The target was a fimbrial protein from Enterobacteriaceae, possibly a single domain of it, and the binder was a nanobody.

Target sequence: MNFGKIPVADFSTTQGTAAAGHKVTKTVQVKCTGMLDENIVYSTFNADPVDSSANMMKVLGNDDVGIMIYDKWDRMVKVTGGKMDMDMGVNNGGAETNSLTFSAAPASATGARPQPGTFEAYATITLEITN

Starting nanobody: QVQLVESGGGLVQAGGSLRLSCAASGRSISRYVMGWFRQAPGKEREFVAAIFRVDGSTYYADSVKGRFTISRDNAKNTVYLQMNSLKPEDTAVYYCAADGPGSPDLTSPSSYAYWGQGTQVTVSS

Backbone model:
Amino acid sequence: MNFGKIPVADFSTTQGTAAAGHKVTKTVQVKCTGMLDENIVYSTFNADPVDSSANMMKVLGNDDVGIMIYDKWDRMVKVTGGKMDMDMGVNNGGAETNSLTFSAAPASATGARPQPGTFEAYATITLEITN
Amino acid sequence: QVQLVESGGGLVQAGGSLRLSCAASGRSISRYVMGWFRQAPGKEREFVAAIFRVDGSTYYADSVKGRFTISRDNAKNTVYLQMNSLKPEDTAVYYCAADGPGSPDLTSPSSYAYWGQGTQVTVSS
Repeated sequence: MNFGKIPVADFSTTQGTAAAGHKVTKTVQVKCTGMLDENIVYSTFNADPVDSSANMMKVLGNDDVGIMIYDKWDRMVKVTGGKMDMDMGVNNGGAETNSLTFSAAPASATGARPQPGTFEAYATITLEITN
Repeated sequence: QVQLVESGGGLVQAGGSLRLSCAASGRSISRYVMGWFRQAPGKEREFVAAIFRVDGSTYYADSVKGRFTISRDNAKNTVYLQMNSLKPEDTAVYYCAADGPGSPDLTSPSSYAYWGQGTQVTVSS
């Protein structure tokens, strides 16, 4: 997932407000087998949070930058075990292709506009099946 | 895939209560975000409430918040709308809906692929 170049001026001076026009959306398909009709698949997002907010993940290389995560319904996802909805596919004999759609957007972690530079971050997405 | 049938509509005096039911068949409602919409004569279909499948959280239109409660019973494969403190402006056909793939807008009818036939609610003053 790559934001490309982001002008410093596109960062809000309001902590936790996404830099407009820099949200990136990703869809990942997951093939599942042995699924019962009542089973659902969901995902859980985990990353190091910004000290002031569980809704924003830390980045390496810039203390003023964080990353906001959104589910397919554009709801903010807590980065400390927040659950994300998935599109449930058609169940054909226990086989289905499900998909995860989520968005990430850079934001000011502190309310300051960040200094120029490169940043990157890492997260874990865990897939779970309920019964 | 899923078939939805609403019931529980009727005529009620302002200030009264009704409980709508949406019975589902063909698929488990646990697989869907379930919603209620309504349509008054001459108006477009408007969002009322939704209940998410994963965390069971709910979301309401401002016009009904605090008065209406969406719930579901996965064992009975049924979604409910408890409507309290009803007002004449709540008069509409109420529709149950289940989401379709890839739609990001919870409040748009286009995000929902499966619909019931509707049940009439009439609130008299």

The site combined strand residues such as I40, V41, Y42, K83 and E96 with loops carrying D37 to N39, K72, W73, R75 and D85 to G89. Numbering ran sequentially along each chain, without an antibody scheme. All structures and outcomes were computed predictions, and none was confirmed by experiment.

Trial 1 combined R31->D in the nanobody's CDR1 with F52->T in CDR2. R31 had hydrogen-bonded to the target backbone at D37, N39 and G89 and formed a salt bridge with E96, while F52 lay against the target's W73 and R75. Predicted affinity decreased sharply, and no reliable pose emerged. Aspartate was probably unsuited to this acidic patch, though the smaller side chain at 52 may also have mattered.

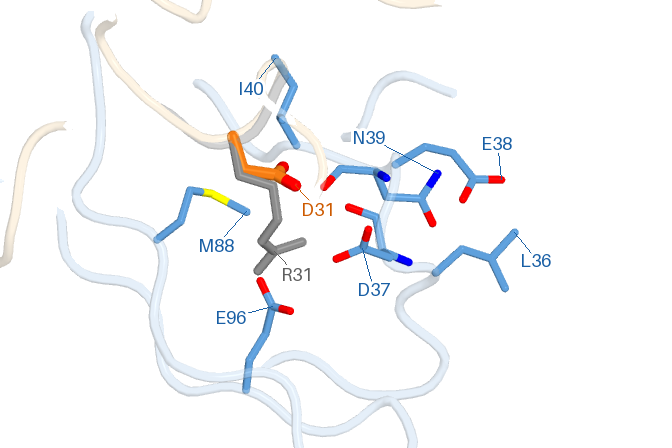
R31->D laid onto the earlier pose near target D37, N39 and E96, with the old side chain gray, the new one orange and target residues blue. Only one of the repeated predictions is pictured each time, with dashes for its possible hydrogen bonds; some don't hold up in repeat predictions, and the text doesn't count them.

Trial 2 paired F52->S with R53->W, removing the ring beside the target's W73 and an arginine that hydrogen-bonded to the target's M86 backbone near K72. The variant scored far below the starting design. Its placement was uncertain, so lost packing and added bulk were both possible causes.

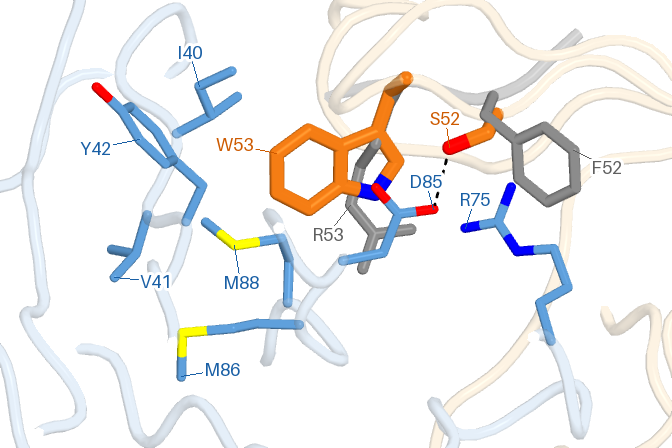
R53->W and F52->S near target I40, R75, D85 and M86.

In trial 3, R31->H and F52->D altered the partners of the target's E96 and W73 again. A large decrease in predicted affinity followed, without a dependable pose. Histidine is shorter than arginine and mostly neutral, and aspartate presumably made a poor neighbour for tryptophan.

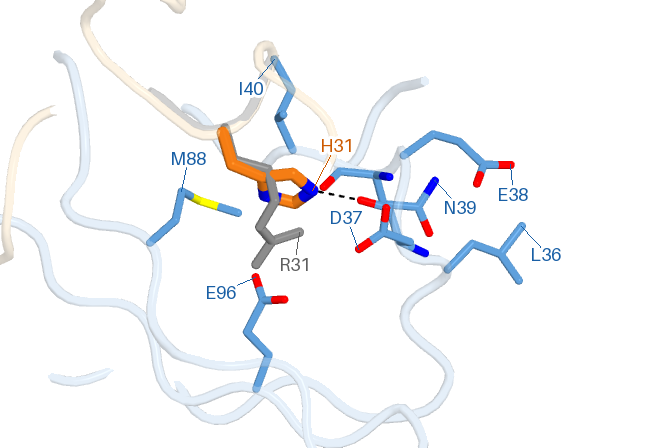
R31->H near target D37, N39 and E96.

Trial 4 made R53->W and D55->E in CDR2, where R53 had bonded to the target's M86 backbone and D55 had formed a salt bridge with its R75. The pair scored below the starting design and could not be placed confidently. Since glutamate kept the charge, tryptophan was the likelier cause, though neither was tested alone.

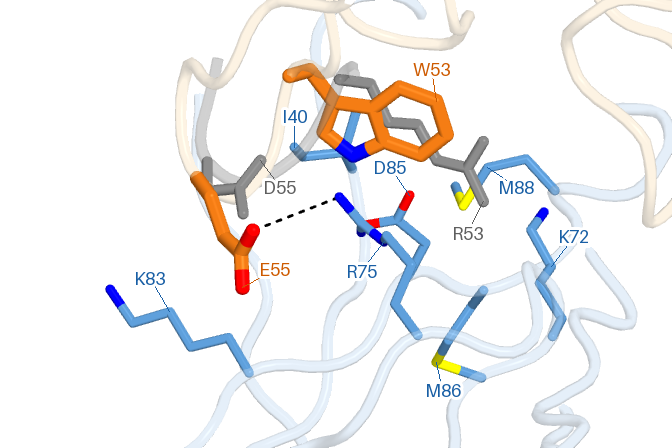
R53->W and D55->E near target R75, D85 and M86.

Trial 5 introduced V54->I at a CDR2 residue resting on the target's Y42, K83 and D85. Predicted affinity increased, making this the best design so far. I54 kept those contacts and reached M84, and the nanobody's R53 gained a hydrogen bond to the target's V41 backbone. The extra carbon probably filled the space better.

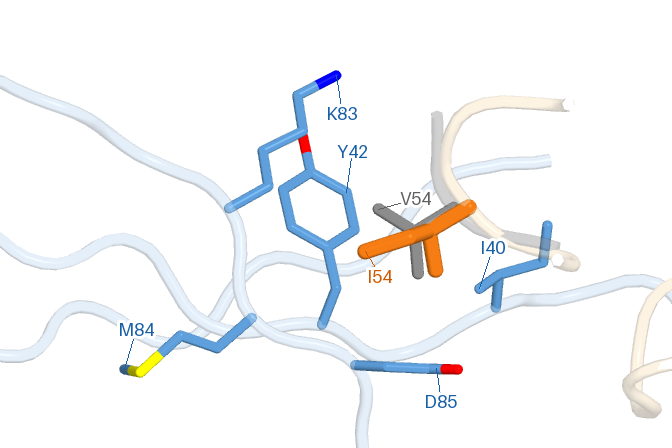
V54->I near target Y42, K83, M84 and D85.

Trial 6 tested S103->A in CDR3, where serine had no consistent target contact. Predicted affinity held level, and the replacement was not kept. Alanine only grazed the target's W73, suggesting that little depended on this side chain here.

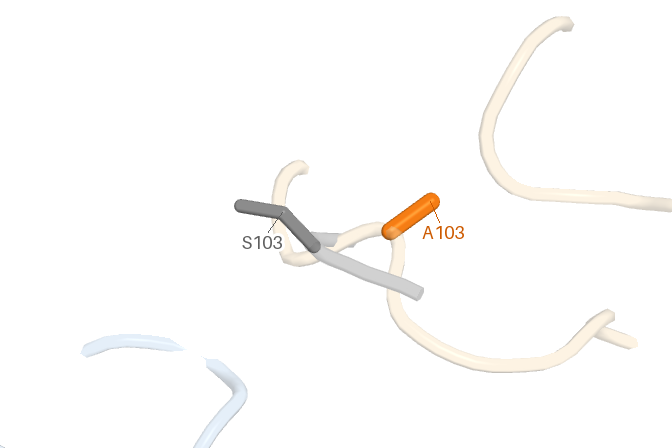
S103->A, with no target residue close enough to draw.

Trial 7 combined R31->T and F52->K. R31 had engaged the target's D37, M88, G89 and E96, and F52 its W73 and R75. The variant scored far below the best design so far, with no trustworthy pose. Threonine could not supply a salt bridge, and lysine may have been repelled by R75.

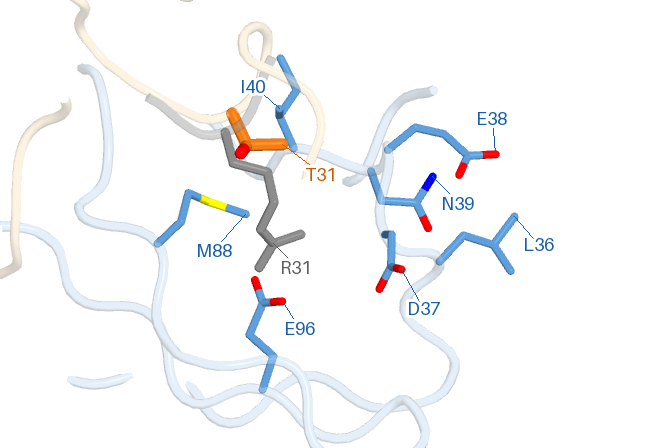
R31->T near target D37, M88 and E96.

Trial 8 joined F52->L, at the contact with the target's W73 and R75, to P104->R in CDR3, where proline had only brushed K72 and W73. Predicted affinity increased, and both replacements were carried forward. L52 still lay against R75. R104 formed a salt bridge with the target's D87, hydrogen-bonded to T101 and rested on K72 despite their like charges. The nanobody's Y59 and S103 gained hydrogen bonds, while its D99 lost a salt bridge to the target's K72 and R53 lost its V41 bond. R104's new reach plausibly helped, but its share was not isolated.

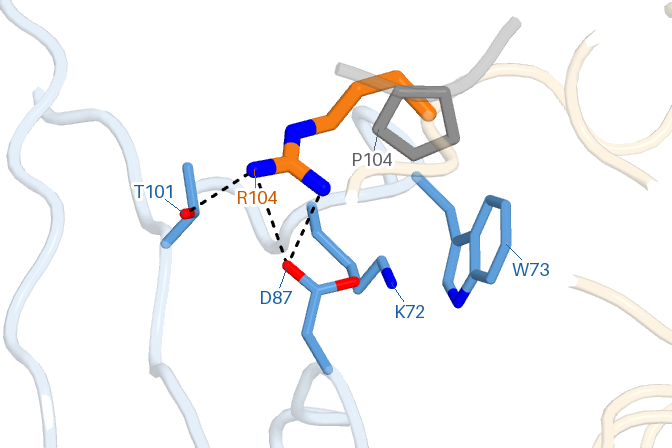
P104->R near target K72, W73, D87 and T101.

Trial 9 made R53->Y and S103->N. By then R53 had a salt bridge to the target's D85 and contacts with M86 and M88, while S103 hydrogen-bonded to K72 and touched W73. This variant scored below the best design so far. Y53 lay on I40 and M88 and bonded to the V41 backbone, but lacked the salt bridge. N103 made only faint contact, and the nanobody's R104 lost the target's T101. The new packing apparently did not repay the lost polar contacts.

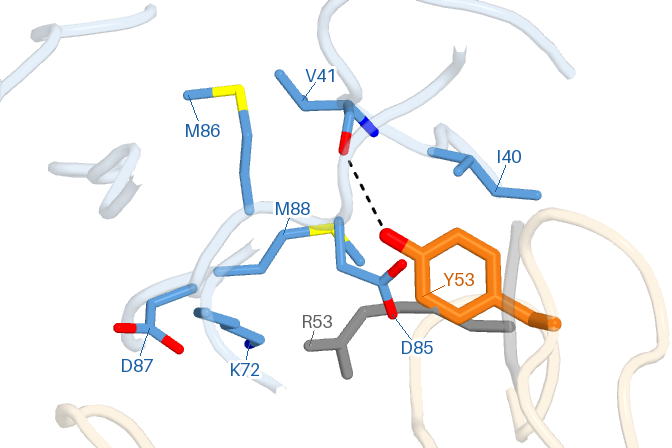
R53->Y near target I40, V41, D85 and M88.

Trial 10 paired I54->V, at the residue covering the target's Y42 and K83 to D85, with L106->Y, at a CDR3 contact with W73. Predicted affinity was essentially unchanged, and neither was kept. V54 lost M84, and Y106 still met W73. Either isoleucine's advantage had faded in this background or tyrosine offset its loss.

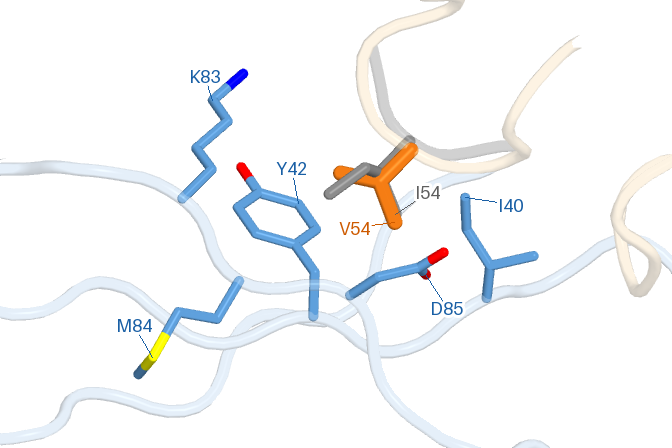
I54->V near target Y42, K83, M84 and D85.

Trial 11 changed that same contact with the target's Y42 and K83 to D85 through I54->N alone. Predicted affinity decreased. Asparagine retained only D85, suggesting that the tyrosine ring and lysine stem favored a nonpolar partner.

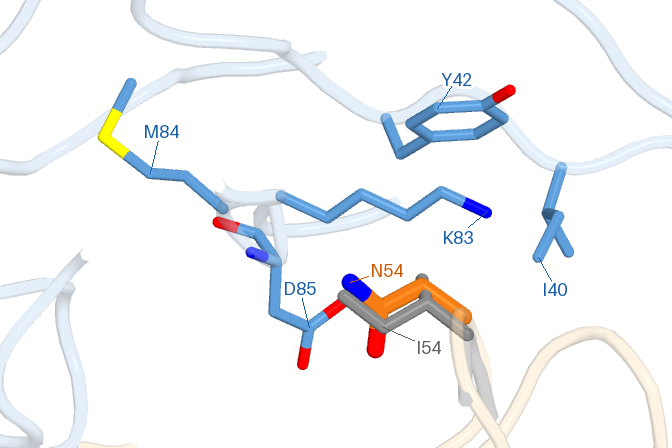
I54->N near target Y42, K83 and D85.

Trial 12 made D99->L and P101->A in CDR3. D99 now only skimmed the target's K72 and W73, and P101 its D87 and M88. The variant scored above the best design so far and took its place. L99 settled against W73, while A101 remained marginal. The nanobody's R31 gained a salt bridge to the target's D37 but lost its N39 bond, and R53 regained the V41 backbone. Exchanging an underused charge for hydrophobic contact probably helped, although removing proline may also have relaxed the loop.

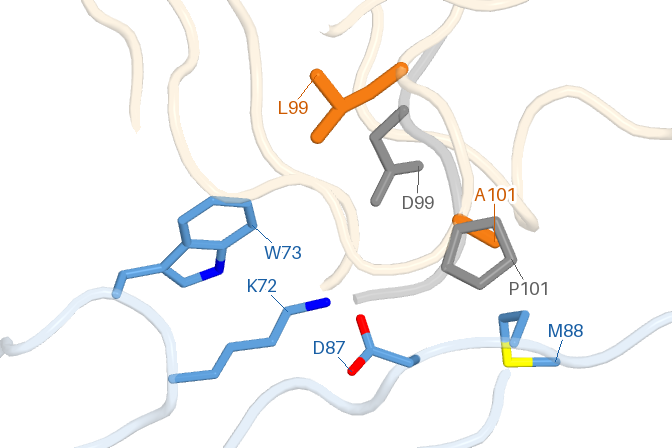
D99->L and P101->A near target K72, W73, D87 and M88.

Trial 13 combined R53->F with L106->Y. R53 had engaged the target's V41 backbone, D85 and M88, and L106 its W73. Predicted affinity decreased steeply. F53 touched I40 and M88 but made neither polar bond, while Y106 stayed on W73. Because Y106 had appeared without evident harm in trial 10, losing arginine was the likelier cause.

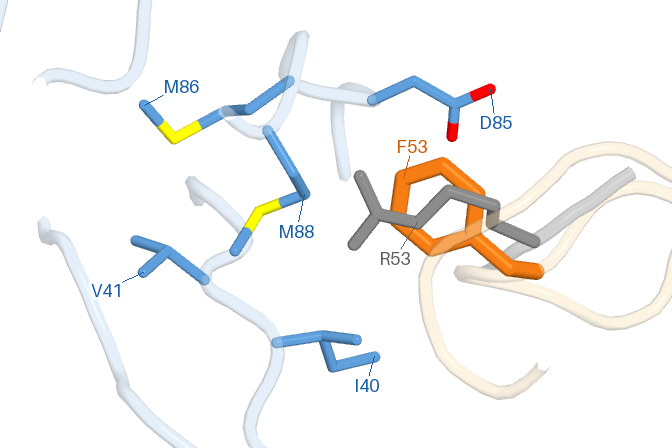
R53->F near target I40, V41, D85 and M88.

Trial 14 made R27->N in CDR1 and L99->R, replacing a salt bridge partner of the target's D37 and a contact with its W73. The result scored far below the best design so far and had no reliable pose. The lost bridge, a new positive charge near the target's K72, or both could have been responsible.

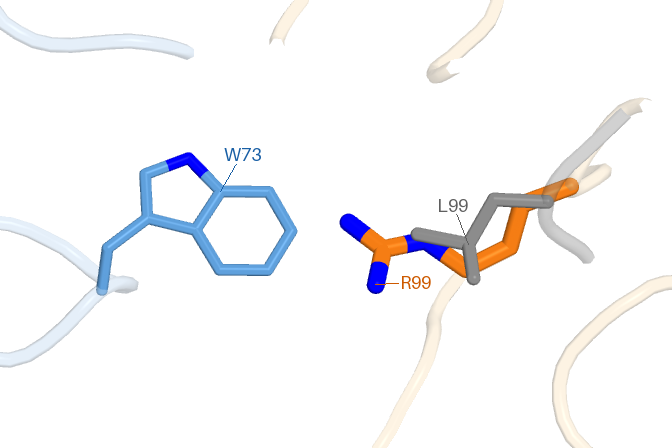
L99->R laid onto the earlier pose near target W73.

Trial 15 tested S28->H in CDR1, where serine touched the target's D37 and E38 and bonded to D37 through its own backbone. The variant scored level with the best design so far and was not kept. Histidine preserved these contacts, probably because the bond did not require a particular side chain.

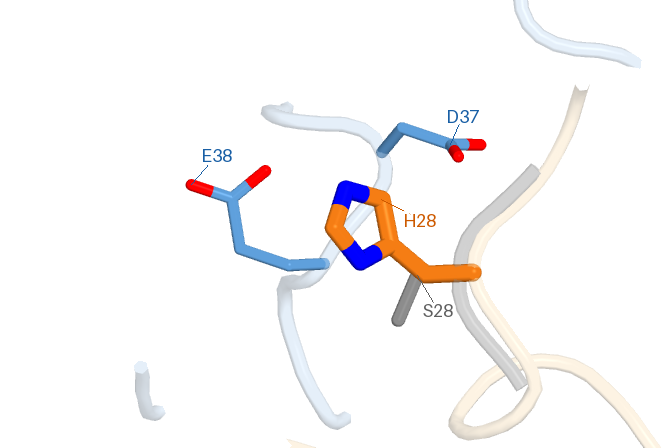
S28->H near target D37 and E38.

Trial 16 paired I54->M with S103->N. I54 had rested on the target's Y42, K83 and D85, while S103 only grazed W73. Predicted affinity decreased. M54 kept its neighbours and added M84, and N103 remained peripheral, but the nanobody's R104 lost its salt bridge to the target's D87. Asparagine may have disturbed CDR3, since R104 also lost contacts in trial 9, though methionine's flexibility could have contributed.

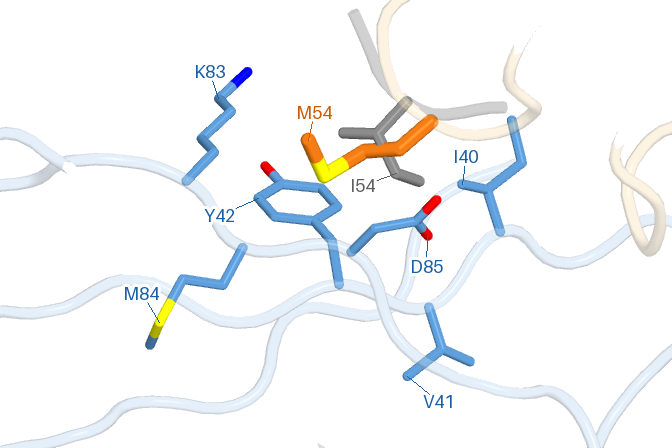
I54->M near target Y42, K83, M84 and D85.

Trial 17 made D55->R, reversing the charge that paired with the target's R75. Predicted affinity decreased greatly, and no confident placement remained. Turning an attraction into a repulsion was the likely reason.

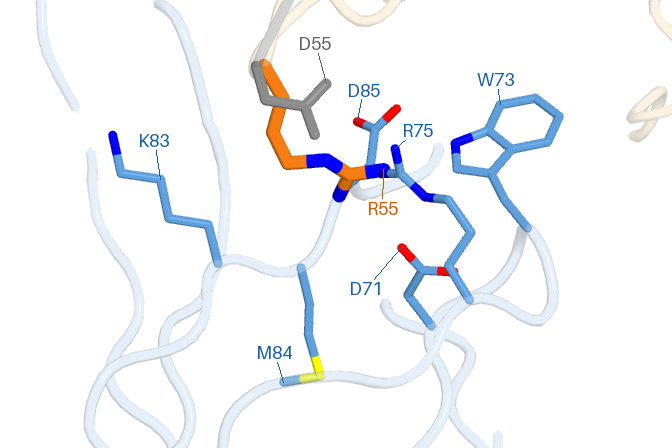
D55->R laid onto the earlier pose near target W73, R75 and K83.

The best design overall came from trial 12 and carried F52->L, V54->I, D99->L, P101->A and P104->R. It scored far above the start, with a moderately confident predicted interface.

Final nanobody: QVQLVESGGGLVQAGGSLRLSCAASGRSISRYVMGWFRQAPGKEREFVAAILRIDGSTYYADSVKGRFTISRDNAKNTVYLQMNSLKPEDTAVYYCAALGAGSRDLTSPSSYAYWGQGTQVTVSS

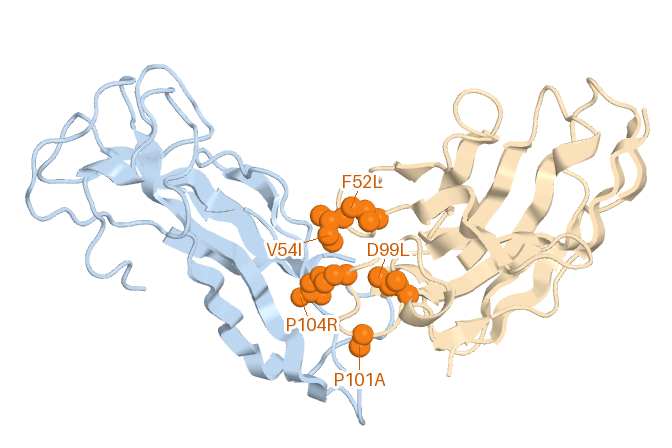
The final complex, with the target pale blue, the nanobody pale orange and side chains differing from the start as orange spheres.

Overall, the predictions favored arginines facing this target's acidic residues: nanobody R27 and R31 at D37, R31 also at E96, R53 at D85 and R104 at D87. R31, R53 and R104 also bonded to the target backbone. The target's R75 favored the opposite charge, supplied by nanobody D55 with a hydrogen bond from S57. The target's W73 suited a hydrophobic surround from nanobody V33, L52, L99 and L106, and the patch at Y42 and K83 suited a branched nonpolar residue at nanobody position 54, preferably isoleucine. Position 28 tolerated histidine, and 103 alanine.

The clearest replacements to avoid were arginine at 55 and asparagine at 54, each tested alone. On evidence from paired replacements only, the predictions also disfavored losing R31, aromatic residues at 53, polar or charged residues at 52, asparagine at 103, and R27->N together with L99->R.